Interviewer: The target is a DUF6879 domain-containing protein from Microbispora. Its site is mostly helical, with neighbouring loops and strands, and mixes nonpolar and charged residues.

The target sequence is: MIPSDVFDDVRAADGEFLGLDAYQAEFEEVYRDAAEVVWKLERAQHFHEPAVPSWRAADAGDWALAVELIEEMRAPLTAMYRERAPFRRLRVVELPLTAYLQWEAQIFVVRVAAGEEIRVLGAPAVAPLETRAPLPELVVFGPGLLYEVRYDEIGAAVGARRITDPEVVAPCLSALASLYGEGEDLLPFFDREVAPLPPPSGLSEKSPEIGP

The starting 76-residue minibinder is: RSEEEEEFIEFVERYEEMKEEDPDALEEELNSMDADDLRELLEKLASFMVFFMDFGNYSPFFDIFMMIFRILRKRR

Here is the predicted structure of the unmutated complex.
């Protein structure tokens, strides 16, 4: 059983804030040197990424171009994953999917083909852990190194808090691994919930759907 | 970060400066390159971009990537 406060403890823990450039540089070094599985937890149903070429294409309604641009990343992603420790992503999703998640799922299919390990977990499964706040956005490199990725109010990344206290990080790592074990592999999820959907007409103005 | 990676980043930064100061000159320079050279640049840009797509934004890489991608697409 996962303790109900394990992710609340991450939010409350002391950590050094790294601005986006510093976080990216440190991540690059840490990931290149990582010897053990790297874990990523993504909870938000929307992020704002207007600089990414395929995001811009999808937001403009050009889904065919967006898919073409995503495909350009397959070879470099494959080369990267071949030379690095395993990377496991747990994506928490709400249904019906947001337009952002439809675009992101197209990338995830390419990432899985390139070697990333991705599982999906429905938001109801994590609700007992979210009584105070939604799960944080995390990248975990081991029992003594965790980054809580921080976003502004429109969903654009602004940096990360580095947390190294093993009394906080180790239980979080165990919890994330346990949740990952309960997840569904991306490809079956994609075939069932994503592939039947029509392309979205845009990404930036489609926060959670009002109807469902 | 390797010396080769640093040299490539400096190279992209020069293109970013050119884009800001004289974007038509940058487009003309890229259009003067053959497809093999452009493909090689596109692949190197993509290799840097995969490190940053999940963890932030590196705008000069993305903008230059799109310029080259569009040129190659038109030539198909």
């Amino acid at each position: 059983m996962i303790p109900s406060d394990v992710f609340d403890d991450v939010r409350a823990a002391d950590g050094e804030f790294l601005g986006l450039d510093a976080y990216q540089a440190e991540f690059e070094e840490v990931y290149r040197d990582a010897a053990e599985v790297v874990w990523k937890l993504e909870r938000a149903q929307h992020f704002h990424e207007p600089a990414v070429p395929s995001w811009r294409a999808a937001d403009a309604g050009d889904w065919a171009l967006a898919v073409e641009l995503i495909e350009e990343m397959r070879a470099p992603l494959t080369a990267m994953y071949r030379e690095r420790a395993p990377f496991r992503r747990l994506r928490v999703v709400e249904l019906p999917l947001t337009a952002y998640l439809q675009w992101e799922a197209q990338i995830f299919v390419v990432r899985v083909a390139a070697g990333e390990e991705i599982r999906v977990l429905g938001a109801p499964a994590v609700a007992p852990l979210e009584t105070r706040a939604p799960l944080p956005e995390l990248v975990v490199f081991g029992p003594g190194l965790l980054y809580e990725v921080r976003y502004d109010e429109i969903g654009a990344a602004v940096g990360a808090r580095r947390i190294t206290d093993p009394e906080v990080v180790a239980p979080c790592l165990s919890a994330l691994a346990s949740l990952y074990g309960e997840g569904e592999d991306l490809l079956p999820f994609f075939d069932r919930e994503v592939a039947p959907l029509p392309p979205p007409s845009g990404l930036s103005e489609k926060s959670p759907e009002i109807g469902p | 970060r390797s010396e080769e990676e640093e040299e490539f980043i400096e190279f992209v930064e020069r293109y970013e400066e050119m884009k800001e100061e004289d974007p038509d000159a940058l487009e003309e320079e890229l259009n003067s390159m053959d497809a093999d050279d452009l493909r090689e640049l596109l692949e190197k840009l993509a290799s840097f971009m995969v490190f940053f797509m999940d963890f932030g934004n590196y705008s000069p890489f993305f903008d230059i990537f799109m310029m080259i991608f569009r040129i190659l697409r038109k030539r198909r």

How do they meet?

Designer: All structures and outcomes here are computed, not measured. The binder mainly uses its third and fourth helices and the loop between them. Each candidate modifies the incumbent, the best design so far, and is compared with it.

Interviewer: Is predicted binding up, down or flat after the binder substitutions Ala46Glu/Phe51Asn/Phe52Val/Phe69Pro?

Designer: Far down, with no reliable pose. In the incumbent's third helix, Ala46 rests on target Pro76, Phe51 on target Glu28 and Met80, and Phe52 on target Gln24. Binder Phe69 covers target Leu65, Leu69 and Glu72. Removing rings probably costs packing, and proline may distort the fourth helix, but these effects cannot be separated.

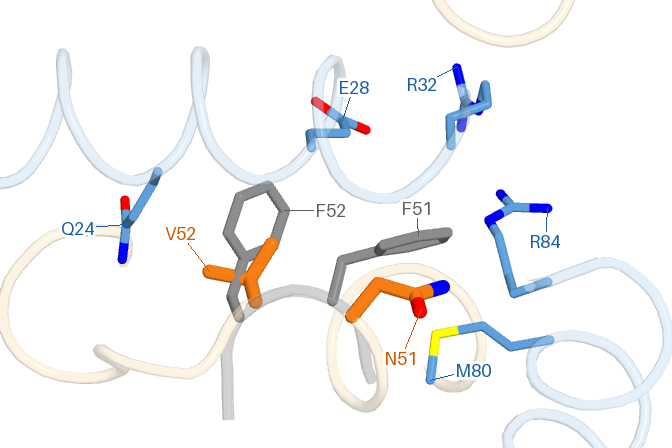
Phe51Asn and Phe52Val near target Gln24, Glu28 and Met80, with old side chains gray, new ones orange and target residues blue. Each close-up shows one of several predicted models, with close polar atoms joined by dashes; a bond that most other predictions lack is treated as absent in the text.

Interviewer: Is complex formation favoured or disfavoured by Ser47Leu/Met53Tyr/Phe55Glu/Asn57Met?

Designer: Disfavoured, in the prediction. Binder Leu47 gains packing against target Pro76, and binder position 57 switches from target Ala51 to Tyr23. However, loop position 53 leaves target Met73, and Glu55 loses phenylalanine's packing on target Tyr23 and Phe27, along with a backbone hydrogen bond to Gln24. A carboxylate probably suits that aromatic patch poorly.

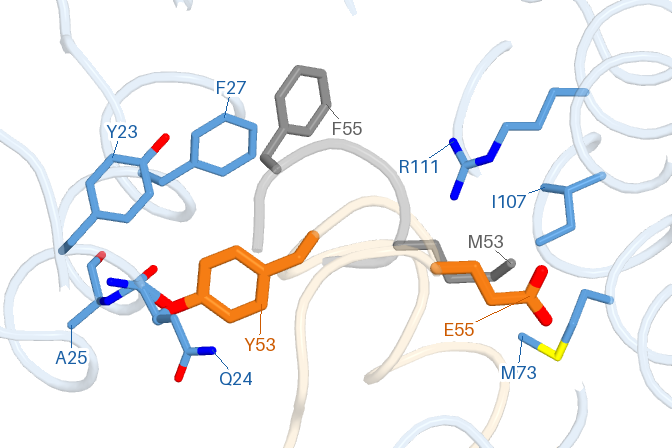
Phe55Glu and Met53Tyr with target Tyr23, Gln24, Phe27, Met73 and Arg111.

Interviewer: Is Phe52Trp/Phe55Asp/Gly56Ala/Phe62Tyr expected to enhance or reduce affinity?

Designer: It is expected to reduce it sharply, and the binder's placement becomes uncertain. An acid again replaces binder Phe55, while losing Gly56 may restrict the loop. Larger rings also replace those against target Gln24 and the target's Ala51 to Pro53 stretch. Any of these could contribute.

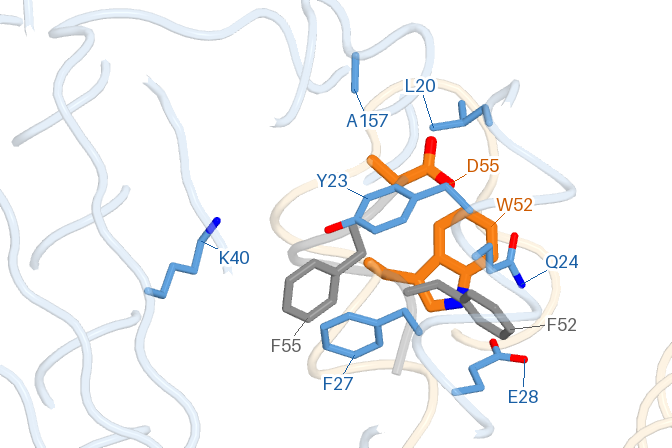
Phe55Asp and Phe52Trp with target Tyr23, Gln24, Phe27 and Glu28.

Interviewer: Assume Arg1Tyr/Ser47Val/Phe51Glu/Asn57Leu is introduced. Is binding predicted to drop?

Designer: Yes, it is predicted to drop steeply, and the pose shifts. Binder Arg1's salt bridge to target Glu28 disappears. Binder Glu51 lies against target Phe27 instead of Met80 and brings its negative charge near target Glu28, which suggests repulsion. Binder Val47 only grazes target Arg84, while Leu57 moves to target Leu20.

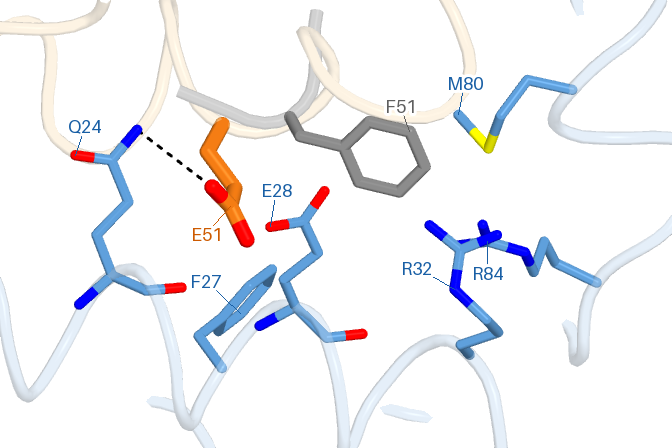
Phe51Glu with target Phe27, Glu28 and Met80.

Interviewer: Does Phe51Ser alone help or hurt?

Designer: It hurts predicted binding badly, leaving no dependable pose. This isolates binder Phe51, whose ring lies against target Glu28 and Met80. Small, polar serine presumably cannot cover that surface.

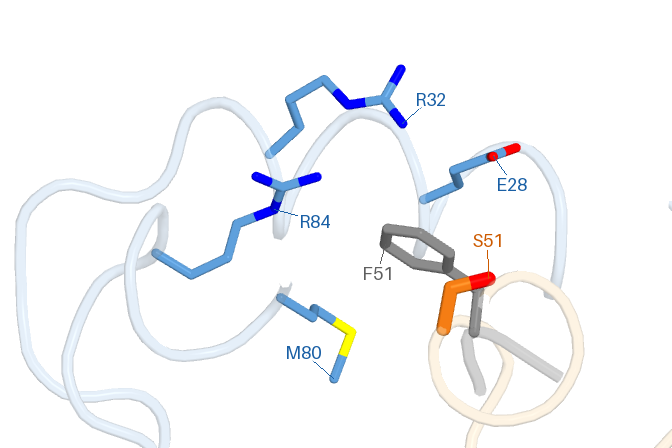
Phe51Ser with target Glu28, Arg32, Met80 and Arg84.

Interviewer: Up, down or flat after Phe51Tyr/Phe55Tyr/Phe62Pro/Phe69Ser?

Designer: Predicted binding is down. Binder Tyr55 relocates to target Glu49 and hydrogen bonds with target Tyr100 and Glu104, while binder Pro62 meets target Pro53 and Arg56. But binder Tyr51 loses target Met80, Ser69 only brushes the target leucines, and the salt bridges from binder Arg1 and Glu5 vanish. The gains apparently do not cover the losses.

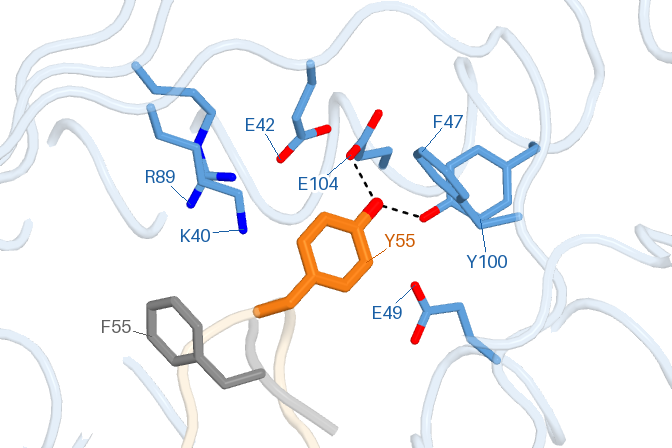
Phe55Tyr with target Glu49, Tyr100 and Glu104.

Interviewer: Does Glu43Tyr/Phe52Arg/Asn57Met/Arg70Phe favour or disfavour the complex?

Designer: It favours the modelled complex, and this candidate becomes the incumbent. Binder Glu43 and Arg70 have no stable contacts, whereas Tyr43 lies on target Ala75 and Pro76, and Phe70 on target Leu65. Binder Arg52 forms a salt bridge with target Glu28 as Arg1 lets go, and Met57 only skims target Ala51. Wider nonpolar coverage and charge pairing are plausible reasons, though no substitution can be credited alone.

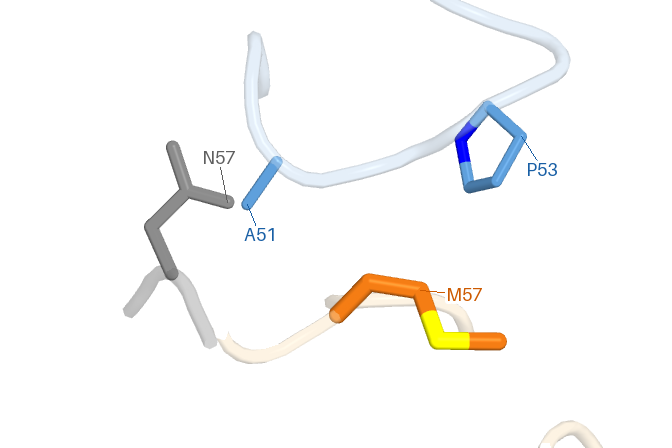
Asn57Met with target Ala51 and Pro53.

Interviewer: Should Leu42Lys/Tyr43Glu/Phe61Leu/Phe62Tyr be affinity-enhancing or affinity-reducing?

Designer: It is expected to be reducing. Binder Lys42 gains a salt bridge to target Glu72, but binder Arg39 loses its own. Reverting Tyr43 gives up packing on target Ala75 and Pro76, and binder Tyr62 loses target Arg56. Binder position 61 makes no lasting contact either way. Lost packing seems the likeliest cost.

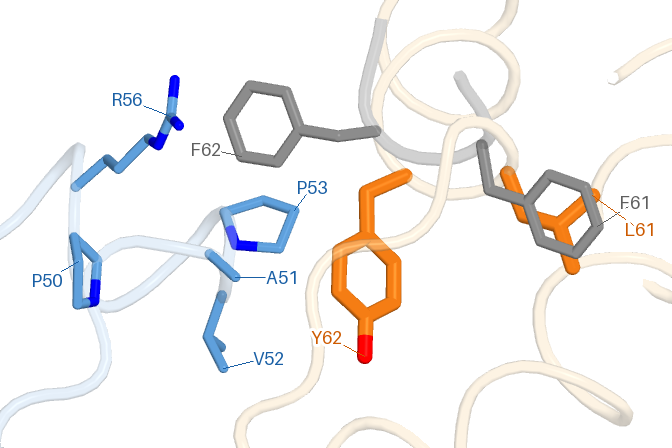
Phe62Tyr and Phe61Leu with target Ala51, Pro53 and Arg56.

Interviewer: Suppose Met53Val/Asp54Gln/Phe55Tyr/Phe62Trp goes in. Is binding predicted to drop?

Designer: No, it is predicted to stay about level, and the incumbent stays. Its Met53 and Phe55 now lack steady contacts, whereas Val53 reaches target Tyr23 and Phe27, and Tyr55 target Val52. Binder Gln54 trades salt bridges with target Lys40, Arg89 and Arg111 for a backbone hydrogen bond to Gln24. Binder Trp62 keeps target Pro53 but swaps Ala51 and Arg56 for Met73. Gains and losses may cancel.

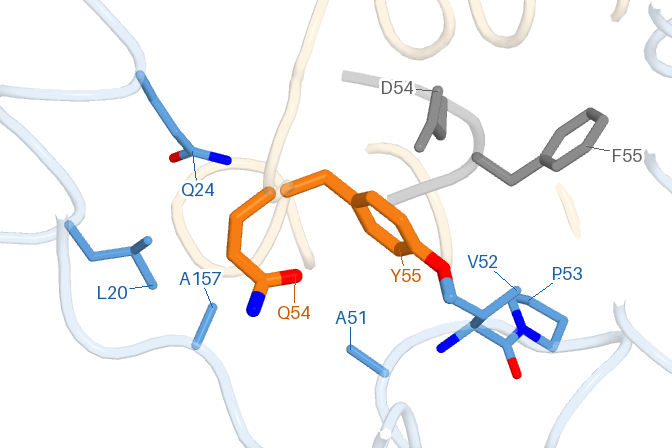
Phe55Tyr and Asp54Gln with target Gln24 and Val52.

Interviewer: Does Met53Gly help or hurt?

Designer: It helps predicted binding and is carried into the new incumbent. Glycine itself scarcely reaches target Phe27, but nearby binder Phe55 now settles against target Val149 and Ala157. Binder Asp54 loses both its salt bridge to target Lys40 and its proximity to the like-charged Glu42. Glycine's small size and backbone freedom may let the loop seat better.

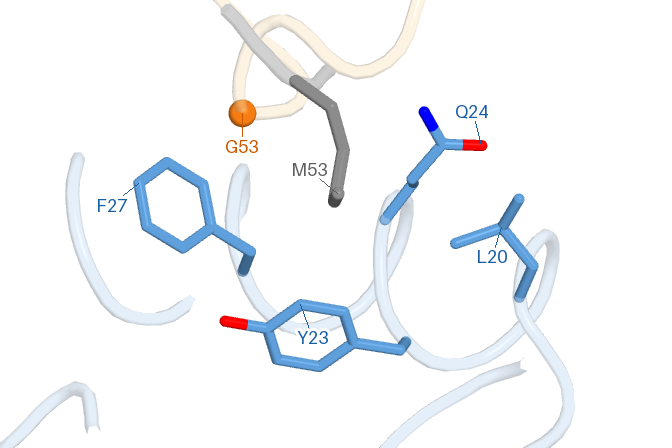
Met53Gly with target Leu20, Tyr23, Gln24 and Phe27.

Interviewer: Is binding up, down or flat after Phe11Arg?

Designer: Down, as computed. This position in the binder's first helix has no steady target contact with either side chain. Elsewhere, binder Met57 loses the backbone hydrogen bond to target Ala51 and the packing on Pro53 that it has in the incumbent, while binder Ala46 and Asp54 gain contacts. Direct contacts offer no explanation; arginine may disturb the binder's own packing.

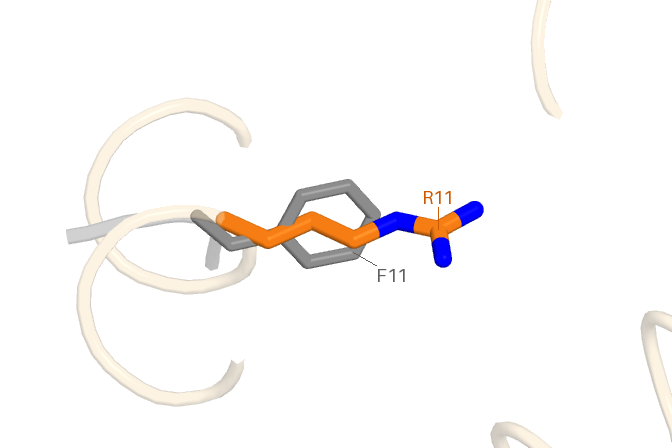
Phe11Arg on the binder, with no target residue near enough to draw.

Interviewer: Is complex formation favoured or disfavoured by Arg73Gln?

Designer: Strongly disfavoured in the prediction, with no trustworthy pose. Arg73, on the binder's fourth helix, pairs with target Glu68. Neutral glutamine cannot form that salt bridge, which may be part of the reason.

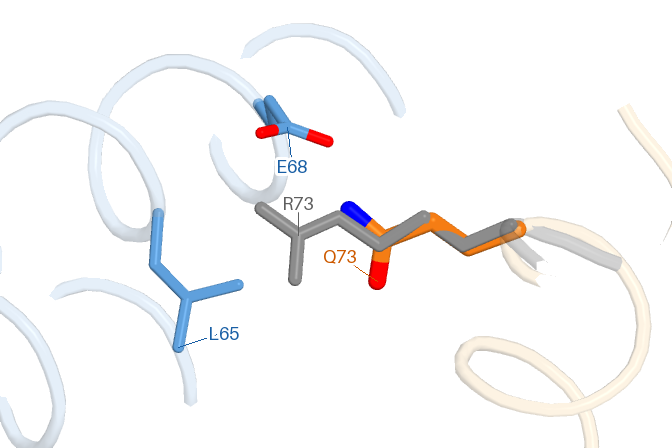
Arg73Gln with target Leu65 and Glu68.

Interviewer: And is Arg73Lys expected to enhance or reduce affinity?

Designer: It is expected to reduce it greatly, even though lysine keeps the salt bridge to target Glu68. Despite some gains elsewhere, binder Met49 loses target Met73, Phe55 loses target Val149, and Met57 loses its hydrogen bond to target Ala51. Charge alone appears insufficient, so arginine's reach or hydrogen-bonding geometry may help position the binder.

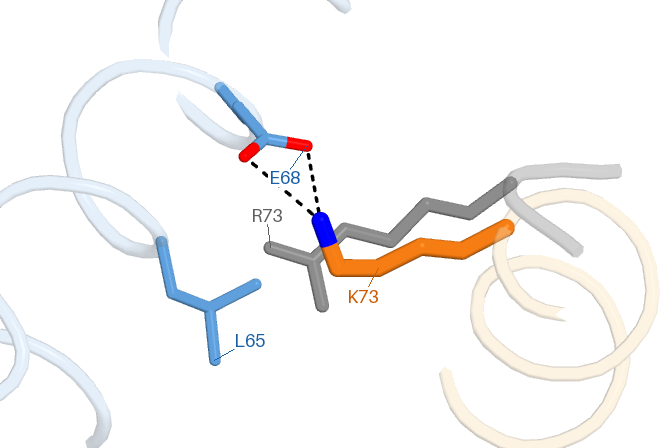
Arg73Lys with target Leu65 and Glu68.

Interviewer: Assume Val50Arg/Phe51Leu/Arg52Lys/Phe70Met is introduced. Is binding predicted to drop?

Designer: Yes, a large drop is predicted, and no clear pose emerges. Binder Val50 sits on target Pro76 and Leu77, a nonpolar spot unlikely to suit arginine. The rings against target Met80 and Leu65 also go, and lysine replaces the arginine paired with target Glu28. Their separate costs are unknown.

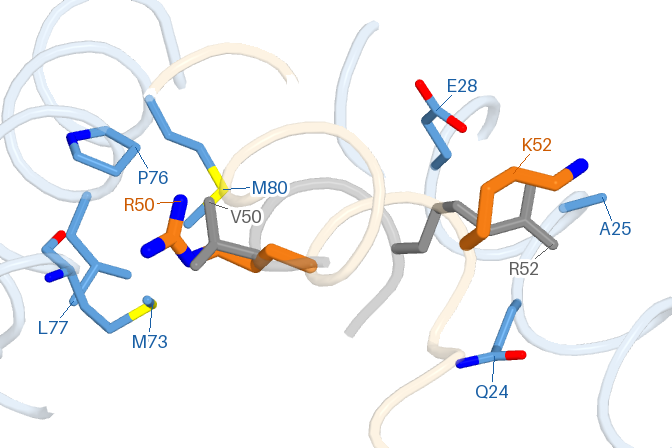
Val50Arg and Arg52Lys with target Gln24, Glu28, Pro76 and Leu77.

Interviewer: Does Phe51Tyr by itself help or hurt?

Designer: It hurts predicted binding severely, and the binder cannot be placed with confidence. The incumbent's Phe51 nestles against target Met80 and Arg84. Tyrosine adds only a hydroxyl, which may crowd that spot or be buried without a partner.

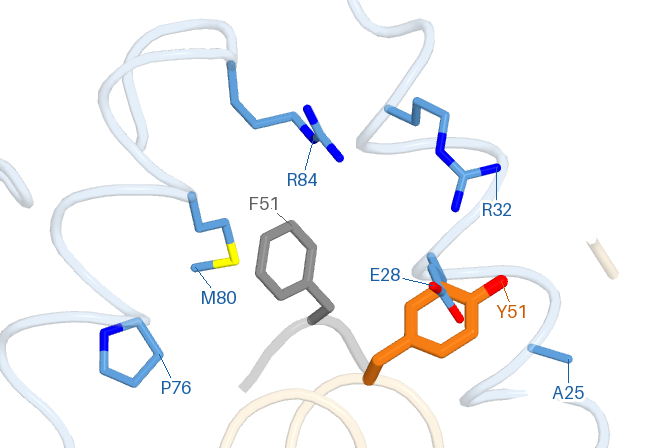
Phe51Tyr with target Glu28, Met80 and Arg84.

Interviewer: Which design comes out best overall?

Designer: The one carrying Glu43Tyr/Phe52Arg/Met53Gly/Asn57Met/Arg70Phe. It is predicted to bind better than the start, with a confidently modelled interface.

Its sequence is: RSEEEEEFIEFVERYEEMKEEDPDALEEELNSMDADDLRELLYKLASFMVFRGDFGMYSPFFDIFMMIFFILRKRR

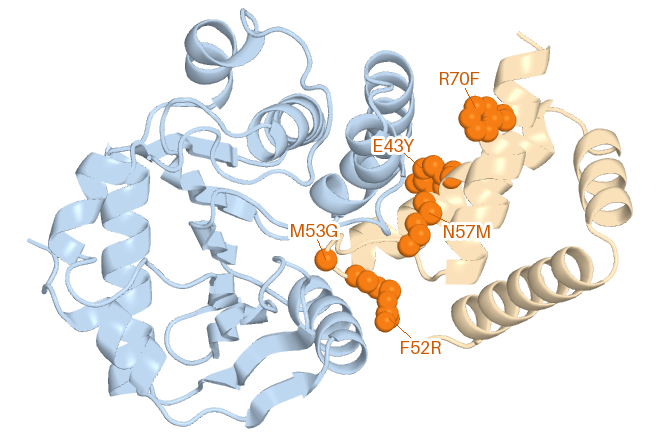
The final complex, with the target pale blue, the binder pale orange and side chains that differ from the start as orange spheres.

Interviewer: What does this target want from a binder?

Designer: The clearest predictions, from single substitutions, favour binder Phe51 against target Met80 and Arg84, Arg73 opposite target Glu68, glycine over methionine at loop position 53, and Phe11 retained away from the interface.

With less direct evidence, they favour broad nonpolar coverage. On the binder's third helix, Tyr43, Met49 and Val50 cover the target from Met73 to Leu77. On its fourth, Phe62, Phe65, Met66, Phe69 and Phe70 cover target Pro53, Leu65 and Leu69. In the binder's loop, aromatic Phe55 fits among target Leu20, Tyr23, Val149 and Ala157, and Met57 rests on target Pro53. Binder Arg52 and Asp54 supply opposite charges to target Glu28 and Arg111, although a candidate lacking Asp54 holds level.

The predictions argue against acids at binder positions 51 and 55, arginine at 50 and prolines in the fourth helix, though each appears only alongside other substitutions. They also warn against trusting conservative swaps: Phe51Tyr and Arg73Lys each carry a large predicted cost.